Mutating an antibody Fv against CheY

The target was the chemotaxis protein CheY from Pseudomonas fluorescens.

Target sequence: MSKKSTRILIADEQHFSRLRIERWFNQLGYYRVAPVQNLEELLSLVEYGSEPIDLLVINAALGHGKLNLLDFCLDNRQLARVMIYDGQRAHLPVITGCAQQMVHVSHAVLPELPLIQRLMALVDPLRPSVGTVISVR

Starting Fv, numbered sequentially along each chain: VH: QVQLQQPGAELVKPGASVKLSCKASGYTFTRYTMHWVKQRPGRGLEWIGRIHTEVGYTAYNEKFKSKATLQVDKPSSTAYMQLSSLTSEDSAVYYCARHRRGRDQEFDYWGQGTTLTVSS VL: QAVVTQESALTTSPGETVTLTCRSSTGAVTDSHFPNWVQEKPDHLFTGLIGGTSNRVPGVPARFSGSLIGDKAALTITGGQTEDEAIYFCALVYDELWVFGGGTKLTVL

Structure prediction before any mutation:
């Protein structure tokens, strides 16, 4: 999967939070990043989008009290991988990500660059970072 | 087995309102969106609107925005459509239809329809 | 307002293949319109057949298939049967608003 083609949604009501997370993705070379500010917009993009979403990064508060967020993520096959942050606020358990775990839950109030880097290693495997050599040799 | 139960008929006076029901069974109600469709003889199907059964968000055909109101009652697994200010143009068969969300986006199960007659 | 257009009537014979089409007034039909196909049999019996262009509703016979052909959505019935005589509606979505076509009456002689 190319960094140019990786589709990322960032769903948080707070403009500042969306900008900060987008900057981290841009710094890592991911530019197909779309901000989403409310639940209705999220549902429209996820449920009526014809192309898969490679990664959804979502504040747990966005759906709290309205939507079972874990069920939503598991039921929507257009979502390849999901990172839910601020999960304690929505009473979600921490779910540590791995290659087979499509839904990750962090209690961090805002994901920072180290977390995003680990996440993108799962989303975009076999893509070497700067200074890393992966065999073609 | 999935079922959508609608009353067979409703007879109402012009100017009144009516609330049509659609009781779902055999599946998890909140995991599918409910749509409402109008059929008059020889005129095909008109999409009225839909309601996201878990969160309650609606979308309406502009023609019906001032006519129809969609609601759900999660505990009873029942969708409702209220039609207001009834005229003879509202006489039709009204269907509820279950709709899978996301990539598959399919109208799979339909109610048998309620025949609404608006008559003086 | 978008208009969805279908053939008004088609005739086929048992064992033959027939293709119904669905055209959008706004341009080419794409997967983003999530083309749906629904069958109406006598006494208002509606059954979903196809969603999302080509996804067969569980329990629908394999002879029904959906696709995009040129600028249109298409429903193909391969090896049609007498019980396939019905009215077939397509539906397309535009910005979360659905529009049904006028329906195609399929006669199987």

Every structure and outcome here came from computation, and none was measured in an assay.

The first mutant carried alanine in place of VH Tyr57 and tyrosine in place of VL Phe34. Its predicted affinity was far lower than that of the starting design, which remained the incumbent. VH Tyr57, in CDR-H2, had rested against CheY Leu39, Glu40 and Leu43, while VL Phe34, in CDR-L1, had covered CheY Tyr48 and Gly49. Alanine removed one ring and tyrosine added a hydroxyl to the other, but the mutant could not be placed reliably on the target, and either mutation could have been responsible.

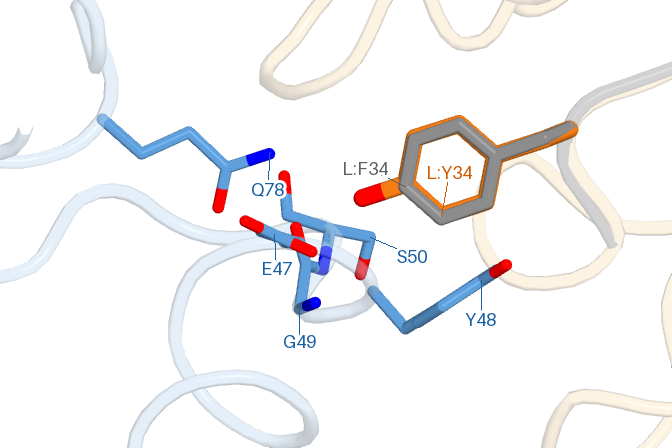
Tyrosine (orange) in place of VL Phe34 (gray), overlaid on the incumbent's pose beside CheY Tyr48, Gly49 and Ser50 (blue). Each close-up shows one of several predicted models, with close polar atoms joined by dashes; the discussion ignores those that don't recur across predictions.

Histidine in place of VL Phe34, made alone, was predicted to be severely damaging. The smaller, more polar ring lost the packing against CheY Tyr48 and only grazed Gly49 and Ser50. A new salt bridge from VH Arg101 to CheY Glu47 did not compensate, which suggested that the nonpolar phenyl ring suited this site better than an imidazole.

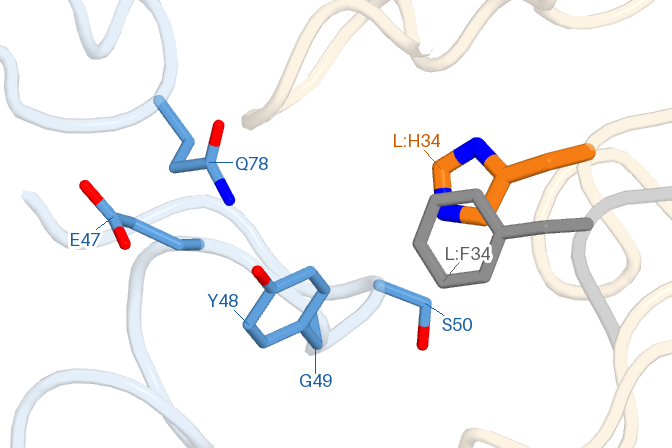
Histidine in place of VL Phe34, with CheY Tyr48, Gly49 and Ser50.

With leucine in place of VL Asp31 and aspartate in place of VL Phe34, predicted affinity was much lower. No dependable complex emerged. VL Asp31 had only brushed CheY Ser50, so the likelier cause was the exchange of the ring beside CheY Tyr48 for a carboxylate, a group that is costly to remove from water.

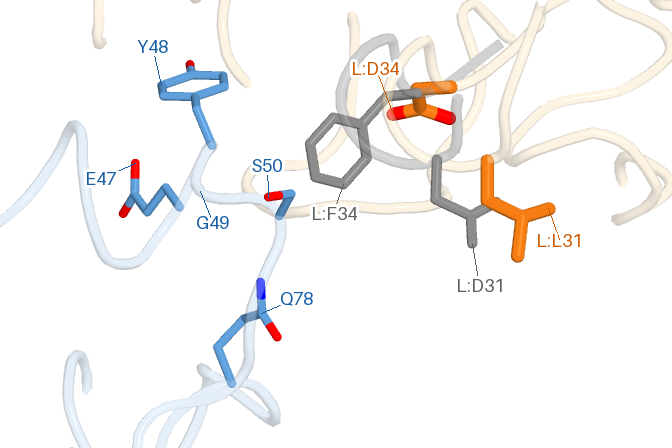
Aspartate in place of VL Phe34 and leucine in place of VL Asp31, near CheY Tyr48, Gly49 and Ser50.

Isoleucine in place of VL Glu96, in CDR-L3, lowered predicted affinity sharply. The glutamate had hydrogen-bonded to CheY Ser44 and lain against both that serine and Tyr48. Isoleucine has no polar atom in its side chain to keep the bond. That loss was a plausible explanation, although the mutant's binding geometry was uncertain.

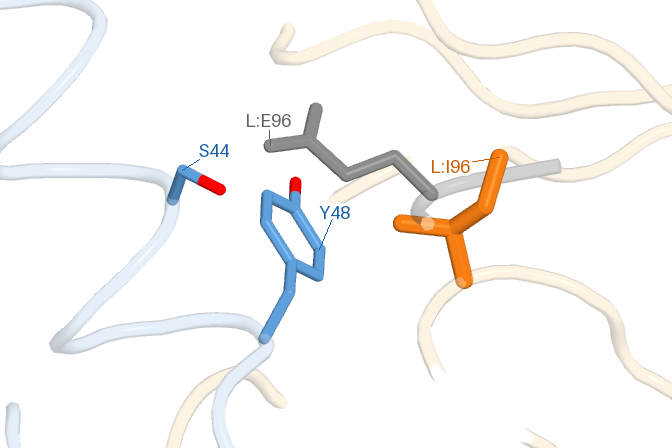
Isoleucine in place of VL Glu96, beside CheY Ser44 and Tyr48.

Arginine in place of both VH Gly102 and VL Ser32 was predicted to be damaging. In CDR-H3, the glycine had made only glancing contacts, whereas the arginine leaned on CheY Asp75 and hydrogen-bonded to its backbone. The salt bridge from VH Arg101 to CheY Glu47 also appeared. However, VL Arg32 touched CheY Ser50 without the serine's hydrogen bond, and VL Val93 lost its contact with CheY Tyr48. The losses in VL may have outweighed the gains in VH.

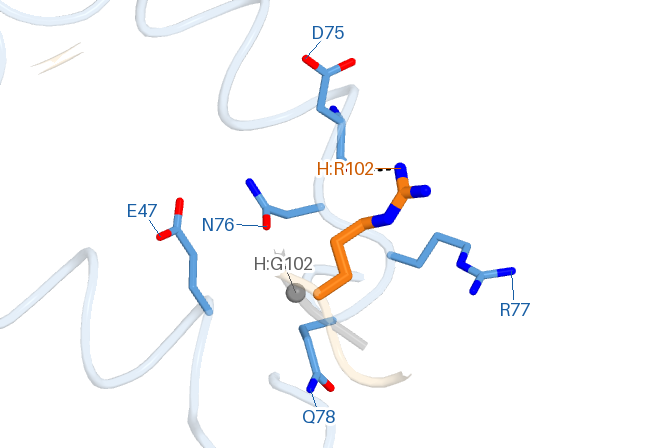
Arginine in place of VH Gly102, with CheY Glu47, Asp75, Asn76 and Gln78.

A mutant with lysine in place of VH Arg101 and alanine in place of VL Phe34 had lower predicted affinity. The arginine had packed against CheY Glu47, but the lysine merely skimmed Glu47, Asp75 and Asn76, and the alanine made no lasting contact. Both sites thus lost packing. The contacts did not explain why this pair cost less than histidine alone at VL position 34.

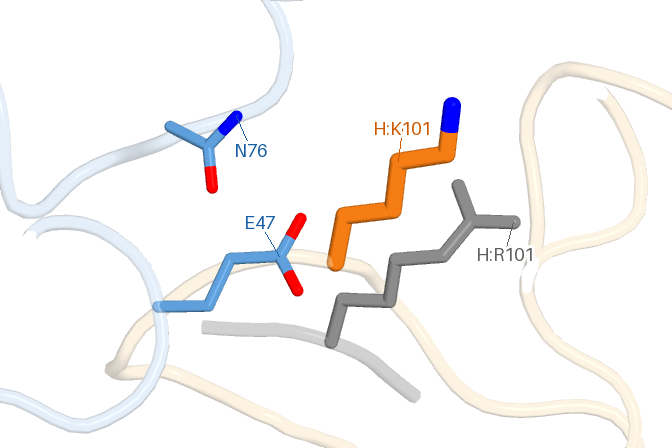
Lysine in place of VH Arg101, near CheY Glu47 and Asn76.

Tyrosine in place of VH Arg31, together with histidine in place of VH Arg103, was predicted to be highly damaging. VH Arg31, in CDR-H1, had formed salt bridges with CheY Asp71 and Asp75, and VH Arg103, in CDR-H3, had lain against CheY Gln78. The mutant's placement was unreliable. A neutral tyrosine could not replace the charge pairing at the acidic patch, but its effect was not separated from that of the histidine.

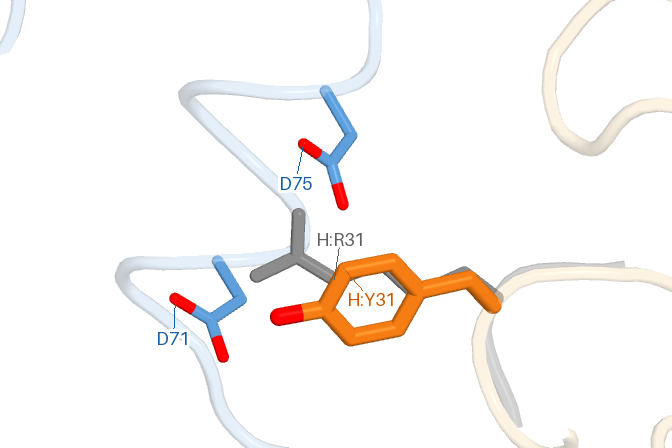
Tyrosine in place of VH Arg31, overlaid on the incumbent's pose beside CheY Asp71 and Asp75.

Asparagine in place of both VH Tyr57 and VL Phe34 gave far lower predicted affinity. The complex could no longer be modelled with confidence. Short polar amides were probably poor substitutes for the broad rings that had covered CheY Leu39 and Leu43 at one site and Tyr48 at the other.

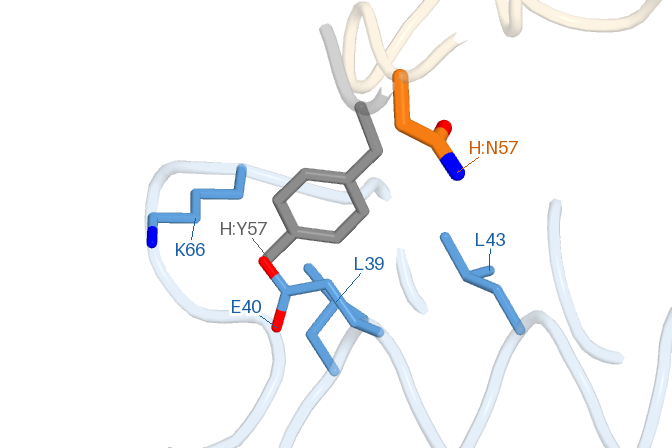
Asparagine in place of VH Tyr57, with CheY Leu39, Glu40, Leu43 and Lys66.

The combination of arginine in place of VH Tyr57 and proline in place of VH Arg101 was predicted to be very damaging. It yielded no trustworthy structure. Arginine might have paired with CheY Glu40, but it also brought a charge to the neighbouring leucines. Proline removed the side chain that had met CheY Glu47 and may have distorted CDR-H3.

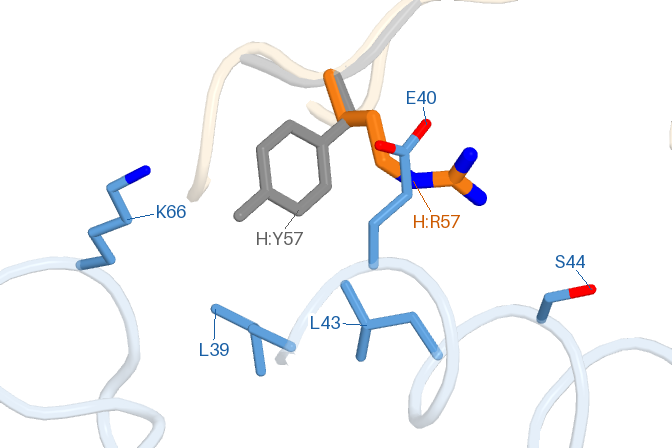
Arginine in place of VH Tyr57, superimposed on the incumbent's pose near CheY Leu39, Glu40 and Leu43.

When isoleucine was put in place of VH Glu54, in CDR-H2, predicted affinity fell steeply. The glutamate had rested on CheY Leu67 and hydrogen-bonded to the backbone of Asn68. With the mutant's position on CheY unresolved, the result alone could not distinguish the loss of these contacts from a poor fit of the branched, nonpolar side chain.

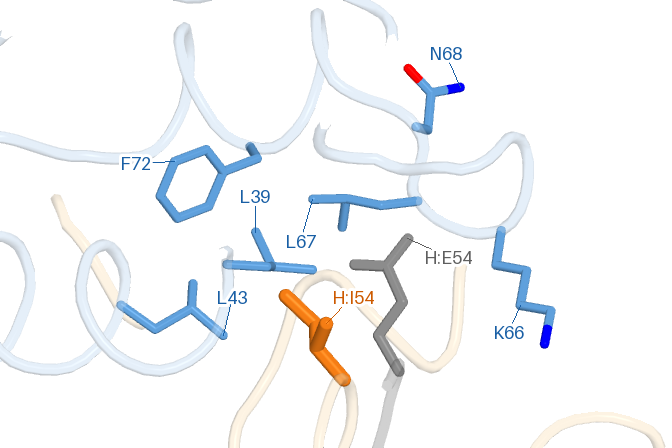
Isoleucine in place of VH Glu54, with CheY Lys66, Leu67 and Asn68.

Alanine in place of VH Val55, together with histidine in place of VH Gln105, was predicted to be advantageous, and this mutant became the incumbent. In CDR-H2, the valine had pressed against CheY Lys66 and Leu67, whereas the alanine only grazed Leu43 and Lys66. In CDR-H3, the histidine preserved the glutamine's hydrogen bond to the backbone of CheY Glu47 and its packing against Tyr48, while VH His52 lost a hydrogen bond to CheY Glu47. The contacts therefore showed no obvious gain. Alanine may have relieved crowding, or the histidine ring may have fitted the tyrosine better, but neither mutation was tested alone.

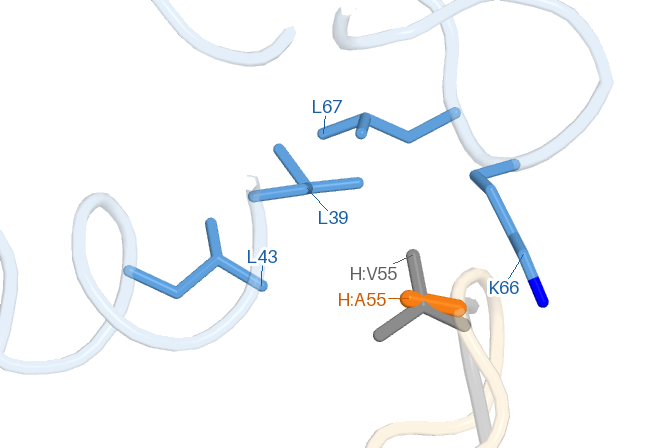
Alanine in place of VH Val55, with CheY Leu39, Leu43, Lys66 and Leu67.

On this background, glycine in place of VH Arg31 and leucine in place of VH Arg103 left predicted affinity much lower. In the incumbent, VH Arg31 paired with CheY Asp75, and VH Arg103 lay against CheY Gln78 and hydrogen-bonded to it through its own backbone. No convincing complex was found for the mutant. Replacing both arginines had again been costly, suggesting that at least one mattered.

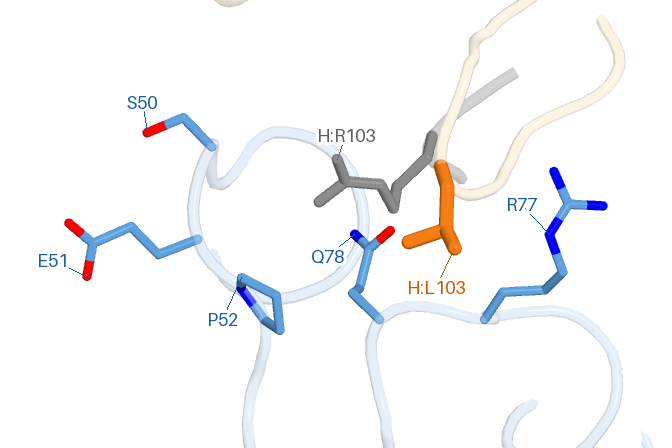
Leucine in place of VH Arg103, overlaid on the incumbent's pose near CheY Ser50, Arg77 and Gln78.

Glutamine in place of VH Ala55 was predicted to be severely damaging. The alanine had sat lightly beside CheY Leu43 and Lys66, and the mutant had no well-defined binding mode. There may have been too little room for a longer, polar side chain, since a light contact need not mean that there is a cavity to fill.

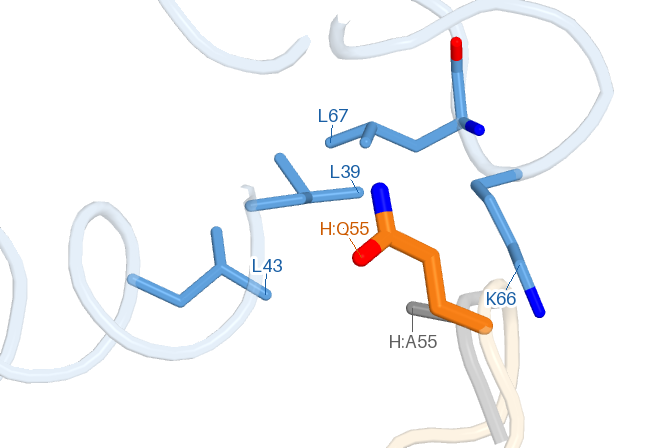
Glutamine in place of VH Ala55, superimposed on the incumbent's pose beside CheY Leu43, Lys66 and Leu67.

With aspartate in place of VH Ala55 and glutamate in place of VH Asp104, predicted affinity was far lower. The new contacts could not be established. Despite the nearby CheY Lys66, a carboxylate at VH position 55 may have been unwelcome beside CheY Leu43. In CDR-H3, VH Asp104 had formed a salt bridge with CheY Arg77, and glutamate kept the charge but changed its reach, so it too may have contributed.

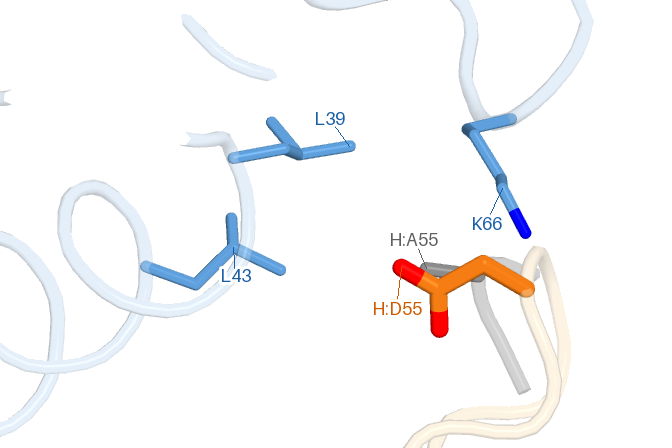
Aspartate in place of VH Ala55, overlaid on the incumbent's pose with CheY Leu39, Leu43 and Lys66.

Leucine in place of VH Gly102 and threonine in place of VL Val93 were together predicted to be damaging. The leucine settled against CheY Asp75 and Asn76, the threonine in CDR-L3 kept the valine's contact with CheY Tyr48, and VH Arg101 gained a salt bridge to CheY Glu47. These contacts did not account for the decline. The CDR-H3 loop may have needed glycine's flexibility, or a hydroxyl may have suited the tyrosine ring less well than a methyl group.

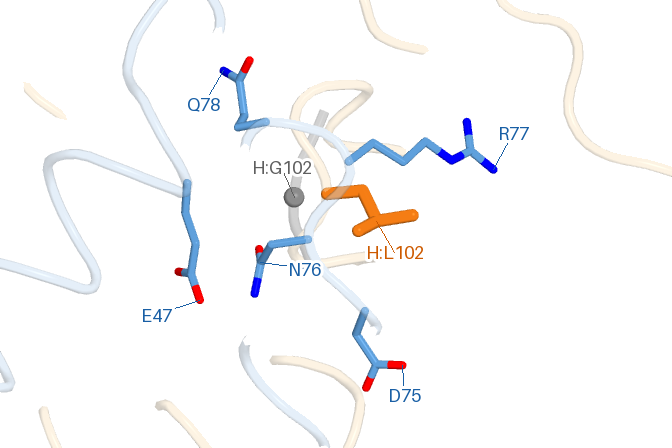
Leucine in place of VH Gly102, near CheY Glu47, Asp75 and Asn76.

Glycine in place of VH Glu54 gave higher predicted affinity, and the mutation was carried into a new incumbent. The glycine gave up the contacts with CheY Leu67 and Asn68 and only brushed Gly65 and Lys66. Elsewhere, VH Arg31 regained its salt bridge to CheY Asp71, VH Arg101 paired with CheY Glu47, and VH Arg103 reached CheY Arg77. The glutamate's contacts were evidently dispensable here, so the earlier isoleucine had more likely suffered from its bulk or shape. Removing the side chain may have let the VH loops settle more favorably.

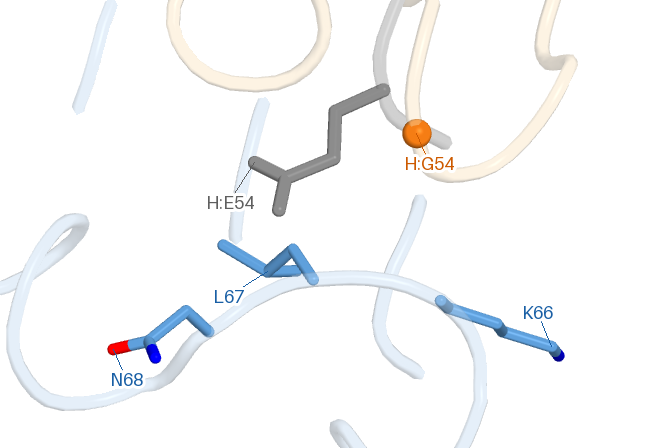
Glycine in place of VH Glu54, beside CheY Lys66, Leu67 and Asn68.

Aspartate in place of VH Thr33, combined with phenylalanine in place of VH Asp104, was predicted to be advantageous, and both mutations were kept. VH position 33, in CDR-H1, made no persistent contact with CheY before or after. The phenylalanine traded the salt bridge with CheY Arg77 for packing against Asp75. Next to it, the backbone of VH Arg103 gained hydrogen bonds to CheY Asn76 and to the backbone of Asp75, while VH Arg101 lost its salt bridge to CheY Glu47. A closer fit of CDR-H3 was a reasonable inference, although the benefit could not be assigned to either mutation alone.

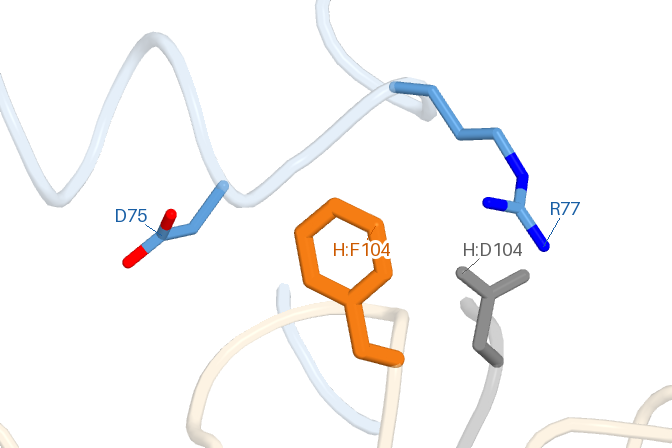
Phenylalanine in place of VH Asp104, with CheY Asp75 and Arg77.

This mutant was the best design overall, with a confidently modelled interface and a predicted affinity far higher than that of the starting Fv. Its mutations all lay in VH and introduced Asp33, Gly54, Ala55, Phe104 and His105.

Final Fv: VH: QVQLQQPGAELVKPGASVKLSCKASGYTFTRYDMHWVKQRPGRGLEWIGRIHTGAGYTAYNEKFKSKATLQVDKPSSTAYMQLSSLTSEDSAVYYCARHRRGRFHEFDYWGQGTTLTVSS VL: QAVVTQESALTTSPGETVTLTCRSSTGAVTDSHFPNWVQEKPDHLFTGLIGGTSNRVPGVPARFSGSLIGDKAALTITGGQTEDEAIYFCALVYDELWVFGGGTKLTVL

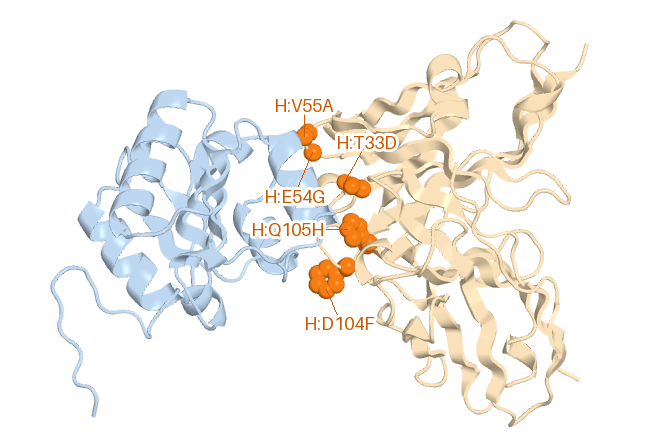
The whole final complex, with CheY in pale blue, the Fv in pale orange and the side chains that differ from the start as orange spheres.

Against CheY, the predictions favored a binder that combined positive charge, aromatic packing and hydrogen bonds to the target's backbone. Arginine at VH position 31 paired with CheY Asp71 and Asp75. Arginine at VH position 103 bonded to the backbone of CheY Val46, Glu47 and Gly49 and lay along Asn76 to Gln78, with VH Phe104 beside it on CheY Asp75. VH Tyr57 covered CheY Leu39, Glu40 and Leu43. Around CheY Tyr48, the favored design used VH His105, the nonpolar VL Val93, and VL Glu96 with its hydrogen bond to CheY Ser44. Of these preferences, only that for VL Glu96 was isolated by a single mutation. Phenylalanine was also preferred at VL position 34, although it was not among the main contacts of the final model.

The predictions further favored small residues at VH positions 54 and 55 and, on the weaker evidence of paired mutations, glycine at VH position 102. They argued against bulky replacements at those sites, against losing the ring of VH Tyr57 or VL Phe34, against isoleucine at VL position 96, and against removing VH Arg31 and Arg103 together. An added salt bridge was a poor guide by itself, since the one between VH Arg101 and CheY Glu47 accompanied both higher and lower predicted affinity and was absent from the best design.